# Reading an antibody interface with a phage head-tail connector protein

The starting design was an antibody Fv directed at a phage gp6-like head-tail connector protein. All structures and outcomes here were computed, and none was tested in the laboratory.

Target sequence: MSIVSLETLKEHLRYDDDDNDMMLQGYLDAADSVVKNYITDEFESEYPKAIHQAILLLCGFWDKHRNAESETPVNGNYLPMPVQSLLFHYRKPTAI

Starting heavy and light chains: VH: EVQLVESGGGLVQPGGSLRLSCAASGFTLSNYDIHWVRQAPGKGLEWVGLINLSKGIIIYDPKFQDRATISADNSKNTAYLQMNSLRAEDTAVYYCARDGVYYIDYWGQGTLVTVSS VL: DIQMTQSPSSLSASVGDRVTITCRASRDVFVFLNWYQQKPGKAPKVLIYYTKFLGEGVPSRFSGSGSGTDYTLTISSLQPEDFATYYCLQRFSRRGTFGQGTKVEIK

In silico complex, binder last:
Amino acid sequence: MSIVSLETLKEHLRYDDDDNDMMLQGYLDAADSVVKNYITDEFESEYPKAIHQAILLLCGFWDKHRNAESETPVNGNYLPMPVQSLLFHYRKPTAI
Amino acid sequence: EVQLVESGGGLVQPGGSLRLSCAASGFTLSNYDIHWVRQAPGKGLEWVGLINLSKGIIIYDPKFQDRATISADNSKNTAYLQMNSLRAEDTAVYYCARDGVYYIDYWGQGTLVTVSS
Amino acid sequence: DIQMTQSPSSLSASVGDRVTITCRASRDVFVFLNWYQQKPGKAPKVLIYYTKFLGEGVPSRFSGSGSGTDYTLTISSLQPEDFATYYCLQRFSRRGTFGQGTKVEIK
Repeated sequence: MSIVSLETLKEHLRYDDDDNDMMLQGYLDAADSVVKNYITDEFESEYPKAIHQAILLLCGFWDKHRNAESETPVNGNYLPMPVQSLLFHYRKPTAI
Repeated sequence: EVQLVESGGGLVQPGGSLRLSCAASGFTLSNYDIHWVRQAPGKGLEWVGLINLSKGIIIYDPKFQDRATISADNSKNTAYLQMNSLRAEDTAVYYCARDGVYYIDYWGQGTLVTVSS
Repeated sequence: DIQMTQSPSSLSASVGDRVTITCRASRDVFVFLNWYQQKPGKAPKVLIYYTKFLGEGVPSRFSGSGSGTDYTLTISSLQPEDFATYYCLQRFSRRGTFGQGTKVEIK
């Protein structure tokens, strides 16, 4: 169901046990929602690699900031600039 | 100001041990991936391992796993690299470095370890 | 473990030249590939992260590209201050792996 697997996220974020799986799955679920709400293009089966990369970057951003302050990691209104850059090509203006 | 300062380098005999320190200031060390990277004279960068106390992880390059120990002391905001059974090829500048959100953003100045008989 | 192979090991070029350095991974690193610059006696400094994004304060003459196992750093117009050694670092897996480095000498 997830665009990015929990196993891939754990490898990328350098987790080596199961103690944080619920939190990390929460990151994946939130990132899927944020990215899908941000893009306008639709995909029937496979998402482009740029979408996978954006999800990993967004999860990484939330993971790095979970200890610094009481930020809301599931707030989809802010996207880090590298995430926006990756998603730009999948976001079409409706009208000009 | 984010700063990392390595110490504990010097001359060591083959077969000896060293314990390097990485003192951090301007941030809470335990919340970050802290890398150890070394560079032999005239050679490239070589990753040794990392620690992140808040994640409870310590990861080594397999080449060092049998004789390196990475640790940290949160009360001193300091990370450590202990290496045993030193050889001439362990002569290098040893850096500690902070991994930021997407890349390693701060490096220490390095500390030189010379292993010679 | 993921092996990174850089080429060339060294090169000489003139100011204004376009310089290209390549990095090949032993397996797909999913574009999590960073480039670092190191000048003699100094610690490394990030240039490019996640294949194509510029680090803070990095001049736009530096660019990156690639996917899968093959990645490229390009300097579009070489400047005298670009004399340095350049390293790729895969940042996909738990264990970071550097390429062996590319020394750029300016004539």

Numbering runs sequentially along each chain, without an antibody numbering scheme. Binder residues are marked heavy or light.

The Fv sat across a helical face of the target and an adjoining loop. Target R14, in that loop, formed salt bridges with heavy D33 and D99 and touched heavy L50, I57 and I59 and light R91. Light F32 and Y50 lay against target L57, while heavy K55 paired with target D63. Each round edited the working design, meaning the best one so far.

## Round 1: heavy Y102V + light D28E + light S93I

This combination ranked far lower, and the model could not place it reliably. Heavy Y102 had covered target L57 and P82, light D28 had paired with target K49, and light S93 had touched target E11. The edits shrank a ring, lengthened an acid and put a greasy group beside a charge, but their effects could not be separated.

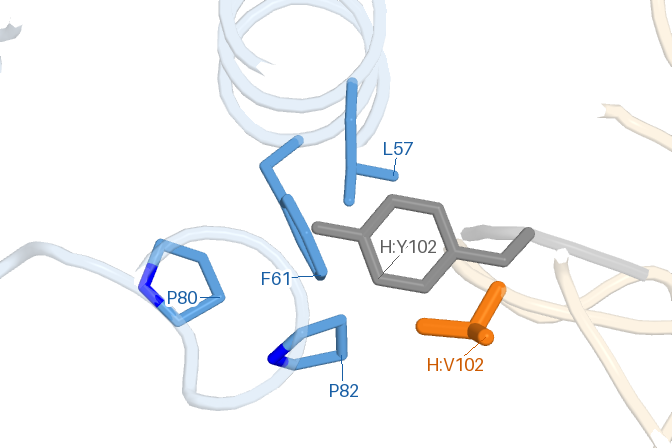
Heavy Y102V near target L57, F61, P80 and P82, with the old side chain gray, the new one orange and target residues blue. Throughout, dashed lines are the polar contacts of just the one model drawn; the text goes by what most predictions agree on, which may be fewer bonds.

## Round 2: heavy I57R

The result was a large predicted loss. Heavy I57, in CDR-H2, had rested against target R14. The variant had no dependable pose, but a positive side chain so near that arginine plausibly caused repulsion.

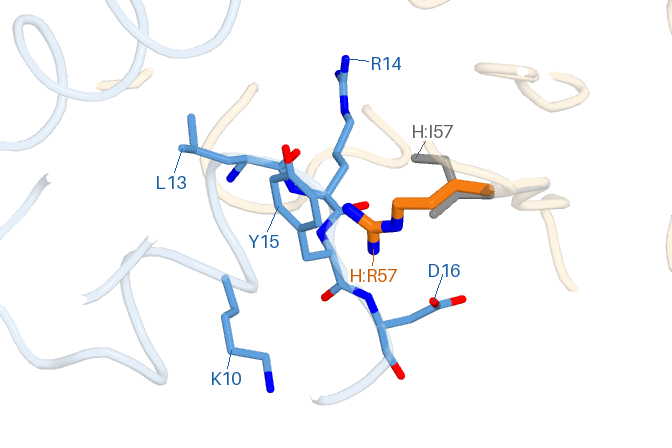
Heavy I57R laid onto the earlier design's pose, beside target L13, R14, Y15 and D16.

## Round 3: heavy K55H

The modelled interaction got much weaker, leaving the placement uncertain. Heavy K55 had formed a salt bridge with target D63, hydrogen-bonded to the target L13 backbone and touched target Y15. Histidine is shorter and mostly uncharged, so it probably could not replace the ion pair.

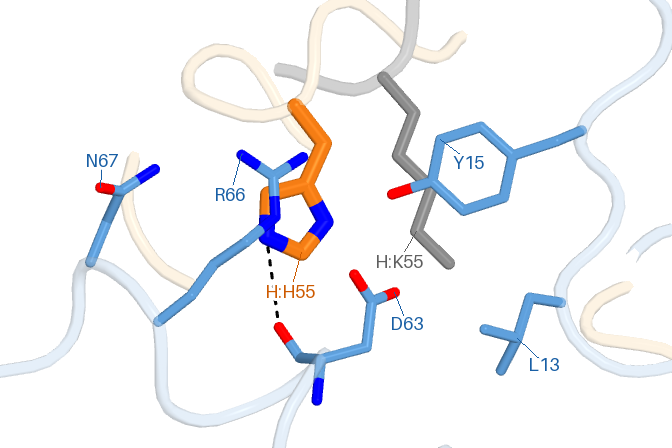
Heavy K55H with target L13, Y15, D63, R66 and N67.

## Round 4: heavy I57V + light Y49D + light R94I

These edits ranked far lower and gave no trustworthy complex. Light R94 had gripped the target stretch from E11 to D16 through hydrogen bonds, packing and a salt bridge to E11. Isoleucine cannot supply a charge or side-chain hydrogen bonds. However, trimming heavy I57 beside target R14 or charging light Y49 near target P82 could also have mattered.

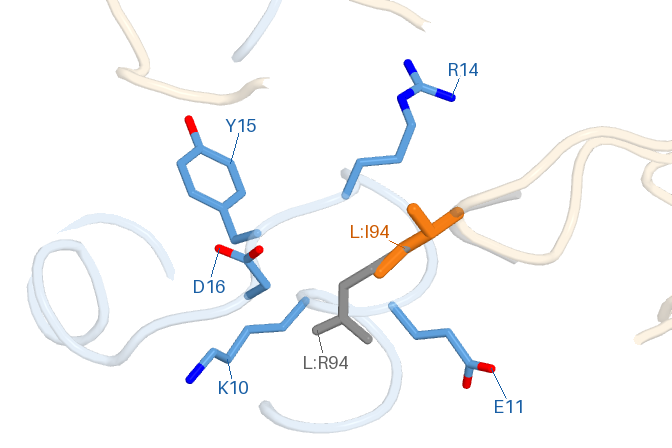
Light R94I with target K10, E11, R14, Y15 and D16.

## Round 5: light Y49W

The ranking was essentially unchanged, and the edit was not kept. Framework residue light Y49 had only grazed target P82. The larger tryptophan ring settled against that proline, yet the added contact brought no clear predicted benefit.

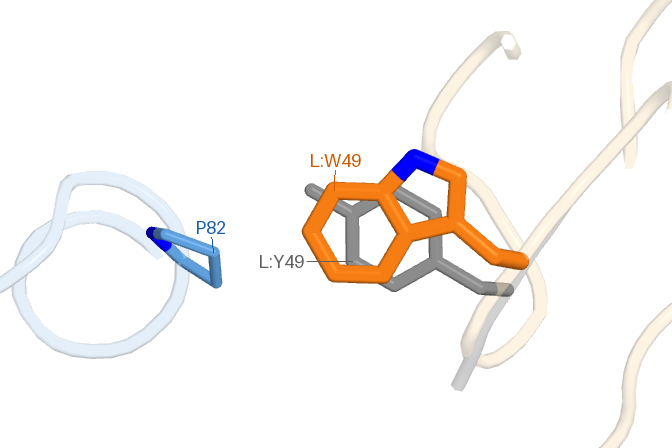
Light Y49W beside target P82.

## Round 6: heavy L50S + heavy Y102I + light Y50D

This variant was expected to be a much weaker binder, and its position was unresolved. Heavy L50 had flanked target R14, while both tyrosines had touched target L57. An aspartate against leucine would be costly to shield from water, although the two heavy edits also removed packing surface.

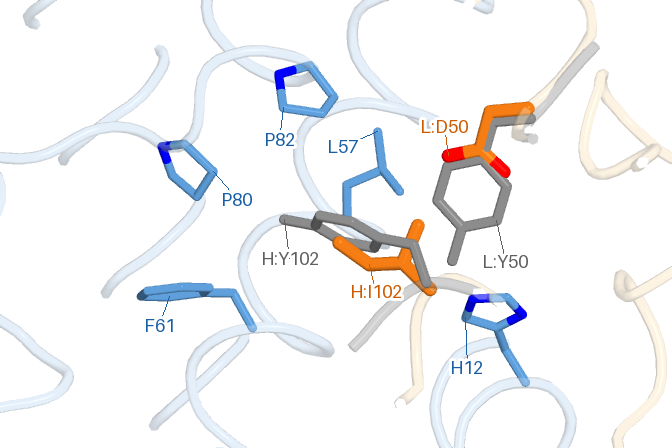
Heavy Y102I + light Y50D laid onto the earlier design's pose, near target H12, L57, F61 and P82.

## Round 7: heavy N31R + light Y49F + light F53R

A large predicted loss followed, with no reliable docking. Heavy N31 had touched target N67, and light F53 had lain on target P82 and S85. Arginines introduced charge at both neutral contacts, while light Y49 lost its hydroxyl. No single cause could be assigned.

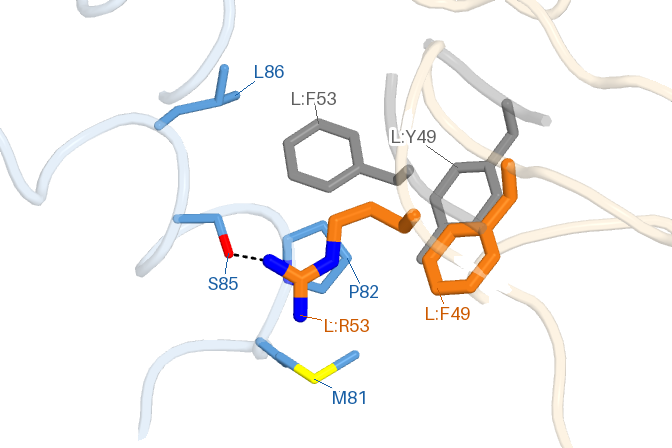
Light F53R + light Y49F near target M81, P82, S85 and L86.

## Round 8: light Y49M + light Y50L + light R94Y

The design ranked far lower, and its contacts could not be read with confidence. Flexible or branched side chains replaced the rings near target P82 and L57. Tyrosine at light 94 also removed the positive charge facing target E11. Either kind of change might have contributed.

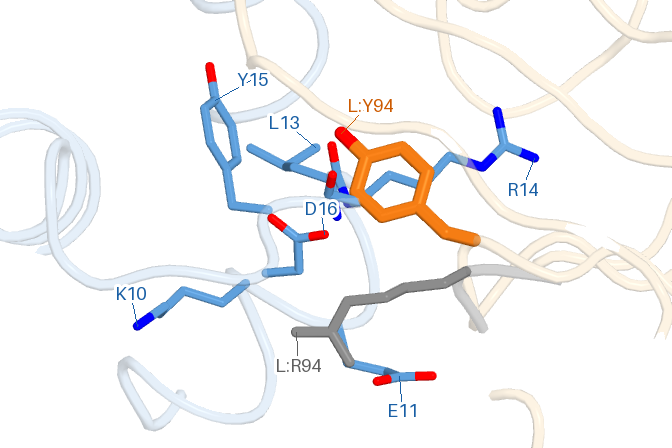
Light R94Y laid onto the earlier design's pose, beside target E11, R14, Y15 and D16.

## Round 9: light Y49K

The modelled interaction became much weaker, with no settled pose. The faint contact between light Y49 and target P82 did not explain so large an effect. Since tryptophan had been tolerated, a ring here may have supported neighbouring binder loops, or the site may have disfavored charge.

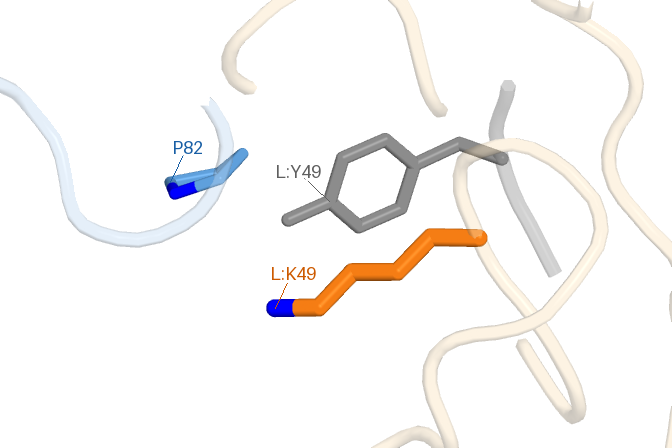
Light Y49K beside target P82.

## Round 10: heavy D99E + light R91K + light F92L

Together these produced a large predicted loss and an uncertain complex. Heavy D99 had paired with target R14, light R91 had crowded the same arginine, and light F92 had packed on target T8. Each edit preserved chemical class but altered reach or shape, so even conservative substitutions were not safe in combination.

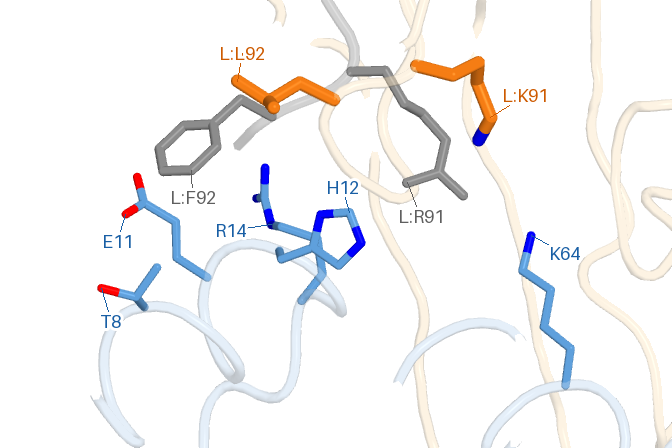
Light F92L + light R91K with target T8, E11, H12, R14 and K64.

## Round 11: heavy L50F + heavy D99G + light R91V

This set ranked far lower and could not be positioned convincingly. All the edited residues had bordered target R14. Valine removed a like charge, but glycine deleted the heavy D99 salt bridge and phenylalanine added bulk. The lost acid was a plausible cause, though it was not tested alone.

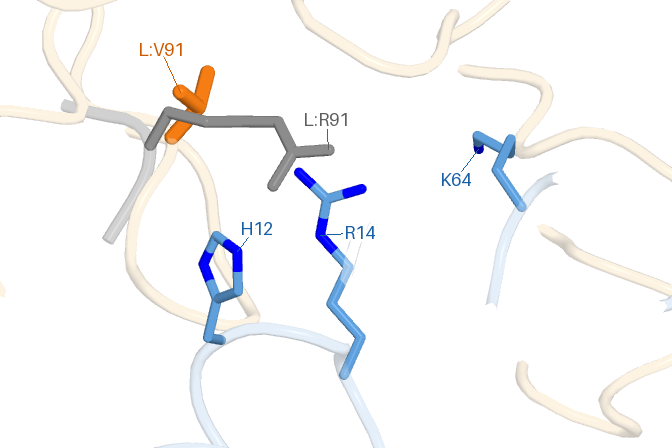
Light R91V with target H12, R14 and K64.

## Round 12: light V31I

The edit brought a predicted gain and entered the working design. Light V31, in CDR-L1, had touched target Q53. Isoleucine kept that contact and also reached target L86, suggesting that its extra carbon filled a little nonpolar space.

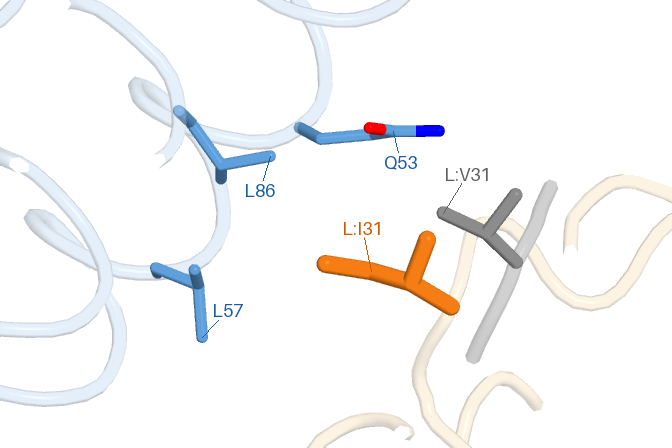
Light V31I with target Q53, L57 and L86.

## Round 13: light R91E

The modelled interaction got stronger, and the edit was carried forward. Light R91, in CDR-L3, had held a positive charge close to target R14. Glutamate formed a salt bridge there instead, most likely turning repulsion into attraction. Elsewhere, light R27 gained a salt bridge with target E11 and heavy V101 a backbone hydrogen bond to target K64, while light R94 lost a backbone hydrogen bond to target E11.

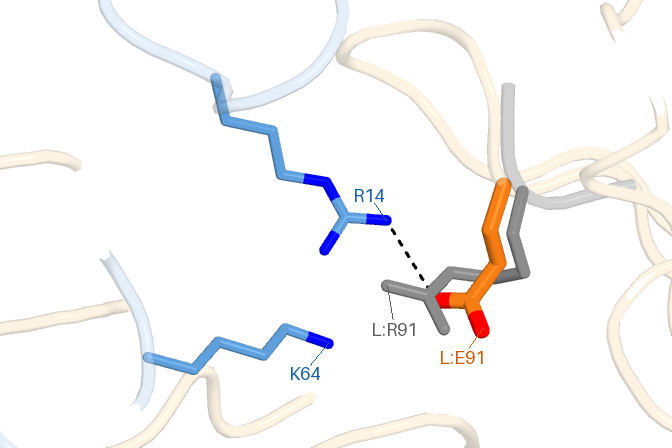
Light R91E with target R14 and K64.

## Round 14: heavy G100S + light F92Y + light R94K

The variant ranked lower and was set aside. Heavy S100 retained glycine's backbone hydrogen bond to target K64, but neighbouring heavy V101 lost its own. Light Y92 packed on target L56, where phenylalanine had packed on target T8, E11 and H12. Light K94 gained a salt bridge with target D16 but lacked arginine's hydrogen bond to the target Y15 backbone. The new contacts apparently did not repay those lost.

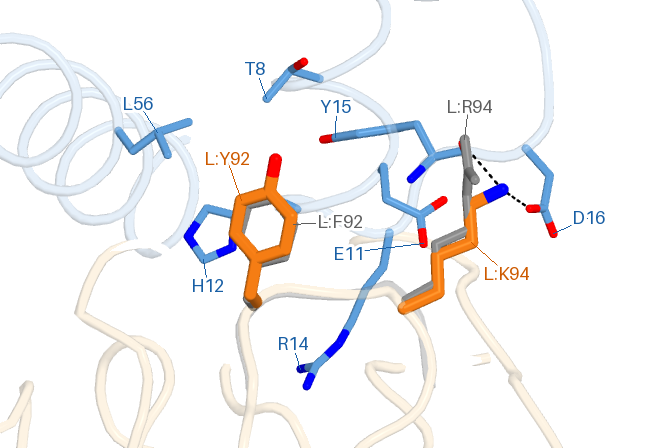
Light R94K + light F92Y with target T8, E11, H12, R14, Y15, D16 and L56.

## Round 15: heavy L50F + heavy Y102S + light F30Y

This variant was expected to be a stronger binder and became the working design. Heavy F50 still packed on target R14, now offering a ring of the kind that often suits arginine. Heavy S102 exchanged tyrosine's packing on target F61 and P82 for a hydrogen bond to target H12. Light Y30 kept its contact with target L56 and added Q53.

Nearby, heavy I57 shifted from target R14 to Y15, and heavy K55 lost its contacts with target L13 and Y15. No edit could be credited alone, but the result showed that heavy F50, also present in round 11, could work in a different setting.

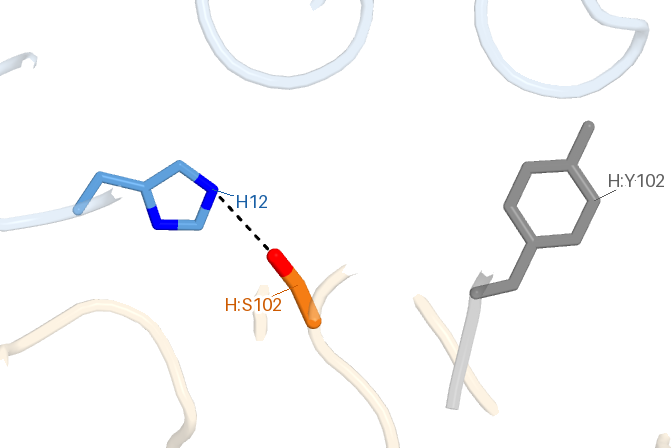
Heavy Y102S beside target H12, with the old binder laid onto the new pose.

## Round 16: light R95T

The ranking held about level, so the edit was not adopted. Neither arginine nor threonine made a lasting target contact, which probably explained the tolerance. Light F53 picked up target M81 without evident benefit.

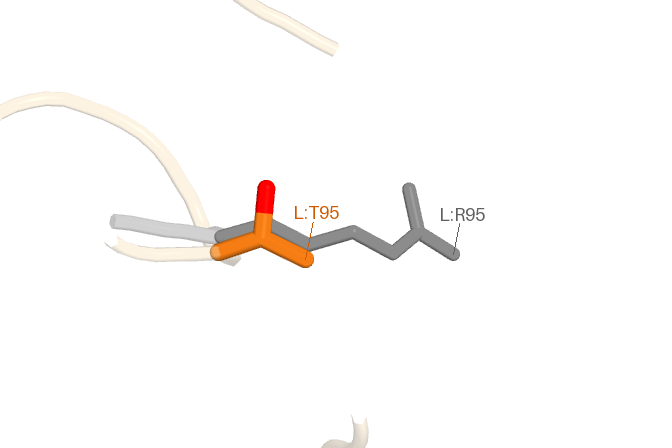
Light R95T, with no target residue close enough to be drawn.

## Round 17: heavy Y32N

There was no clear predicted change, and tyrosine stayed. Heavy Y32 had packed against target K64, whereas asparagine hydrogen-bonded to it. Lysine has a greasy stem and a polar tip, so either contact could suit it. Light I31 also gained a contact with target L57.

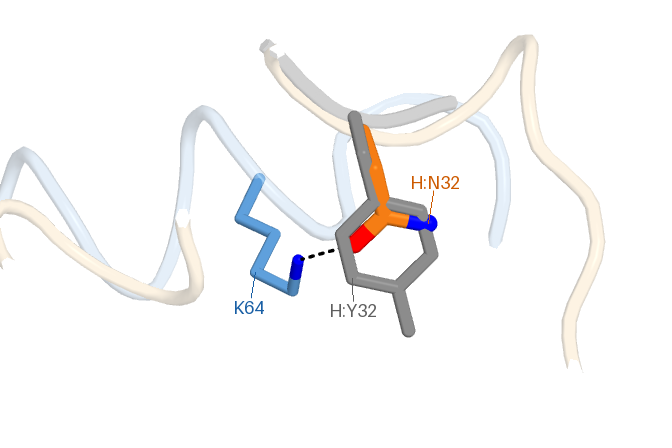
Heavy Y32N beside target K64.

## What the predictions favor

The best design came from round 15. It carried heavy L50F + heavy Y102S + light F30Y + light V31I + light R91E, ranked far higher than the start and had a confidently modelled interface.

Final heavy and light chains: VH: EVQLVESGGGLVQPGGSLRLSCAASGFTLSNYDIHWVRQAPGKGLEWVGFINLSKGIIIYDPKFQDRATISADNSKNTAYLQMNSLRAEDTAVYYCARDGVSYIDYWGQGTLVTVSS VL: DIQMTQSPSSLSASVGDRVTITCRASRDVYIFLNWYQQKPGKAPKVLIYYTKFLGEGVPSRFSGSGSGTDYTLTISSLQPEDFATYYCLQEFSRRGTFGQGTKVEIK

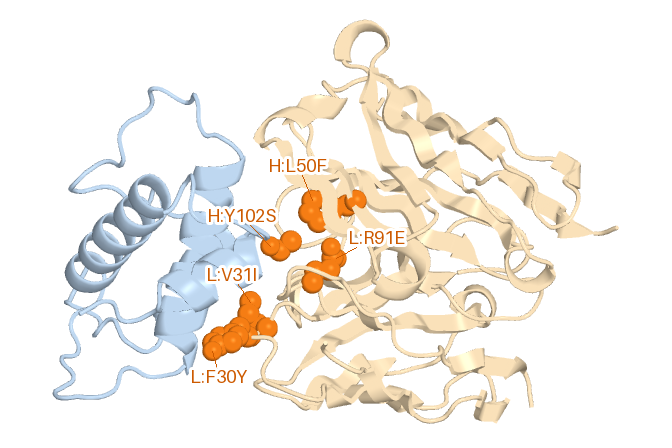
The whole final complex, with the target pale blue, the binder pale orange and side chains that differ from the start as orange spheres.

The predictions favored surrounding target R14 with acids at heavy 33, heavy 99 and light 91, flanked by nonpolar side chains at heavy 50 and 59. Positive binder residues paired with the target's acids, heavy K55 with D63 and light R27 with E11, while light D28 met target K49. Light F92 and R94 held the target stretch from T8 to Y15 through packing and backbone hydrogen bonds.

On the helical face, the favored design placed rings at light 30, 32, 50 and 53 across target L56, L57 and P82, with isoleucine at light 31 beside target Q53. Heavy V101 covered target G60 and F61, and a small polar residue at heavy 102 reached target H12, though that edit was supported only in combination.

The clearest changes to avoid were arginine at heavy 57, histidine in place of heavy K55, and lysine in place of the ring at light 49. Above all, the predictions favored meeting target R14 with negative charge and close packing.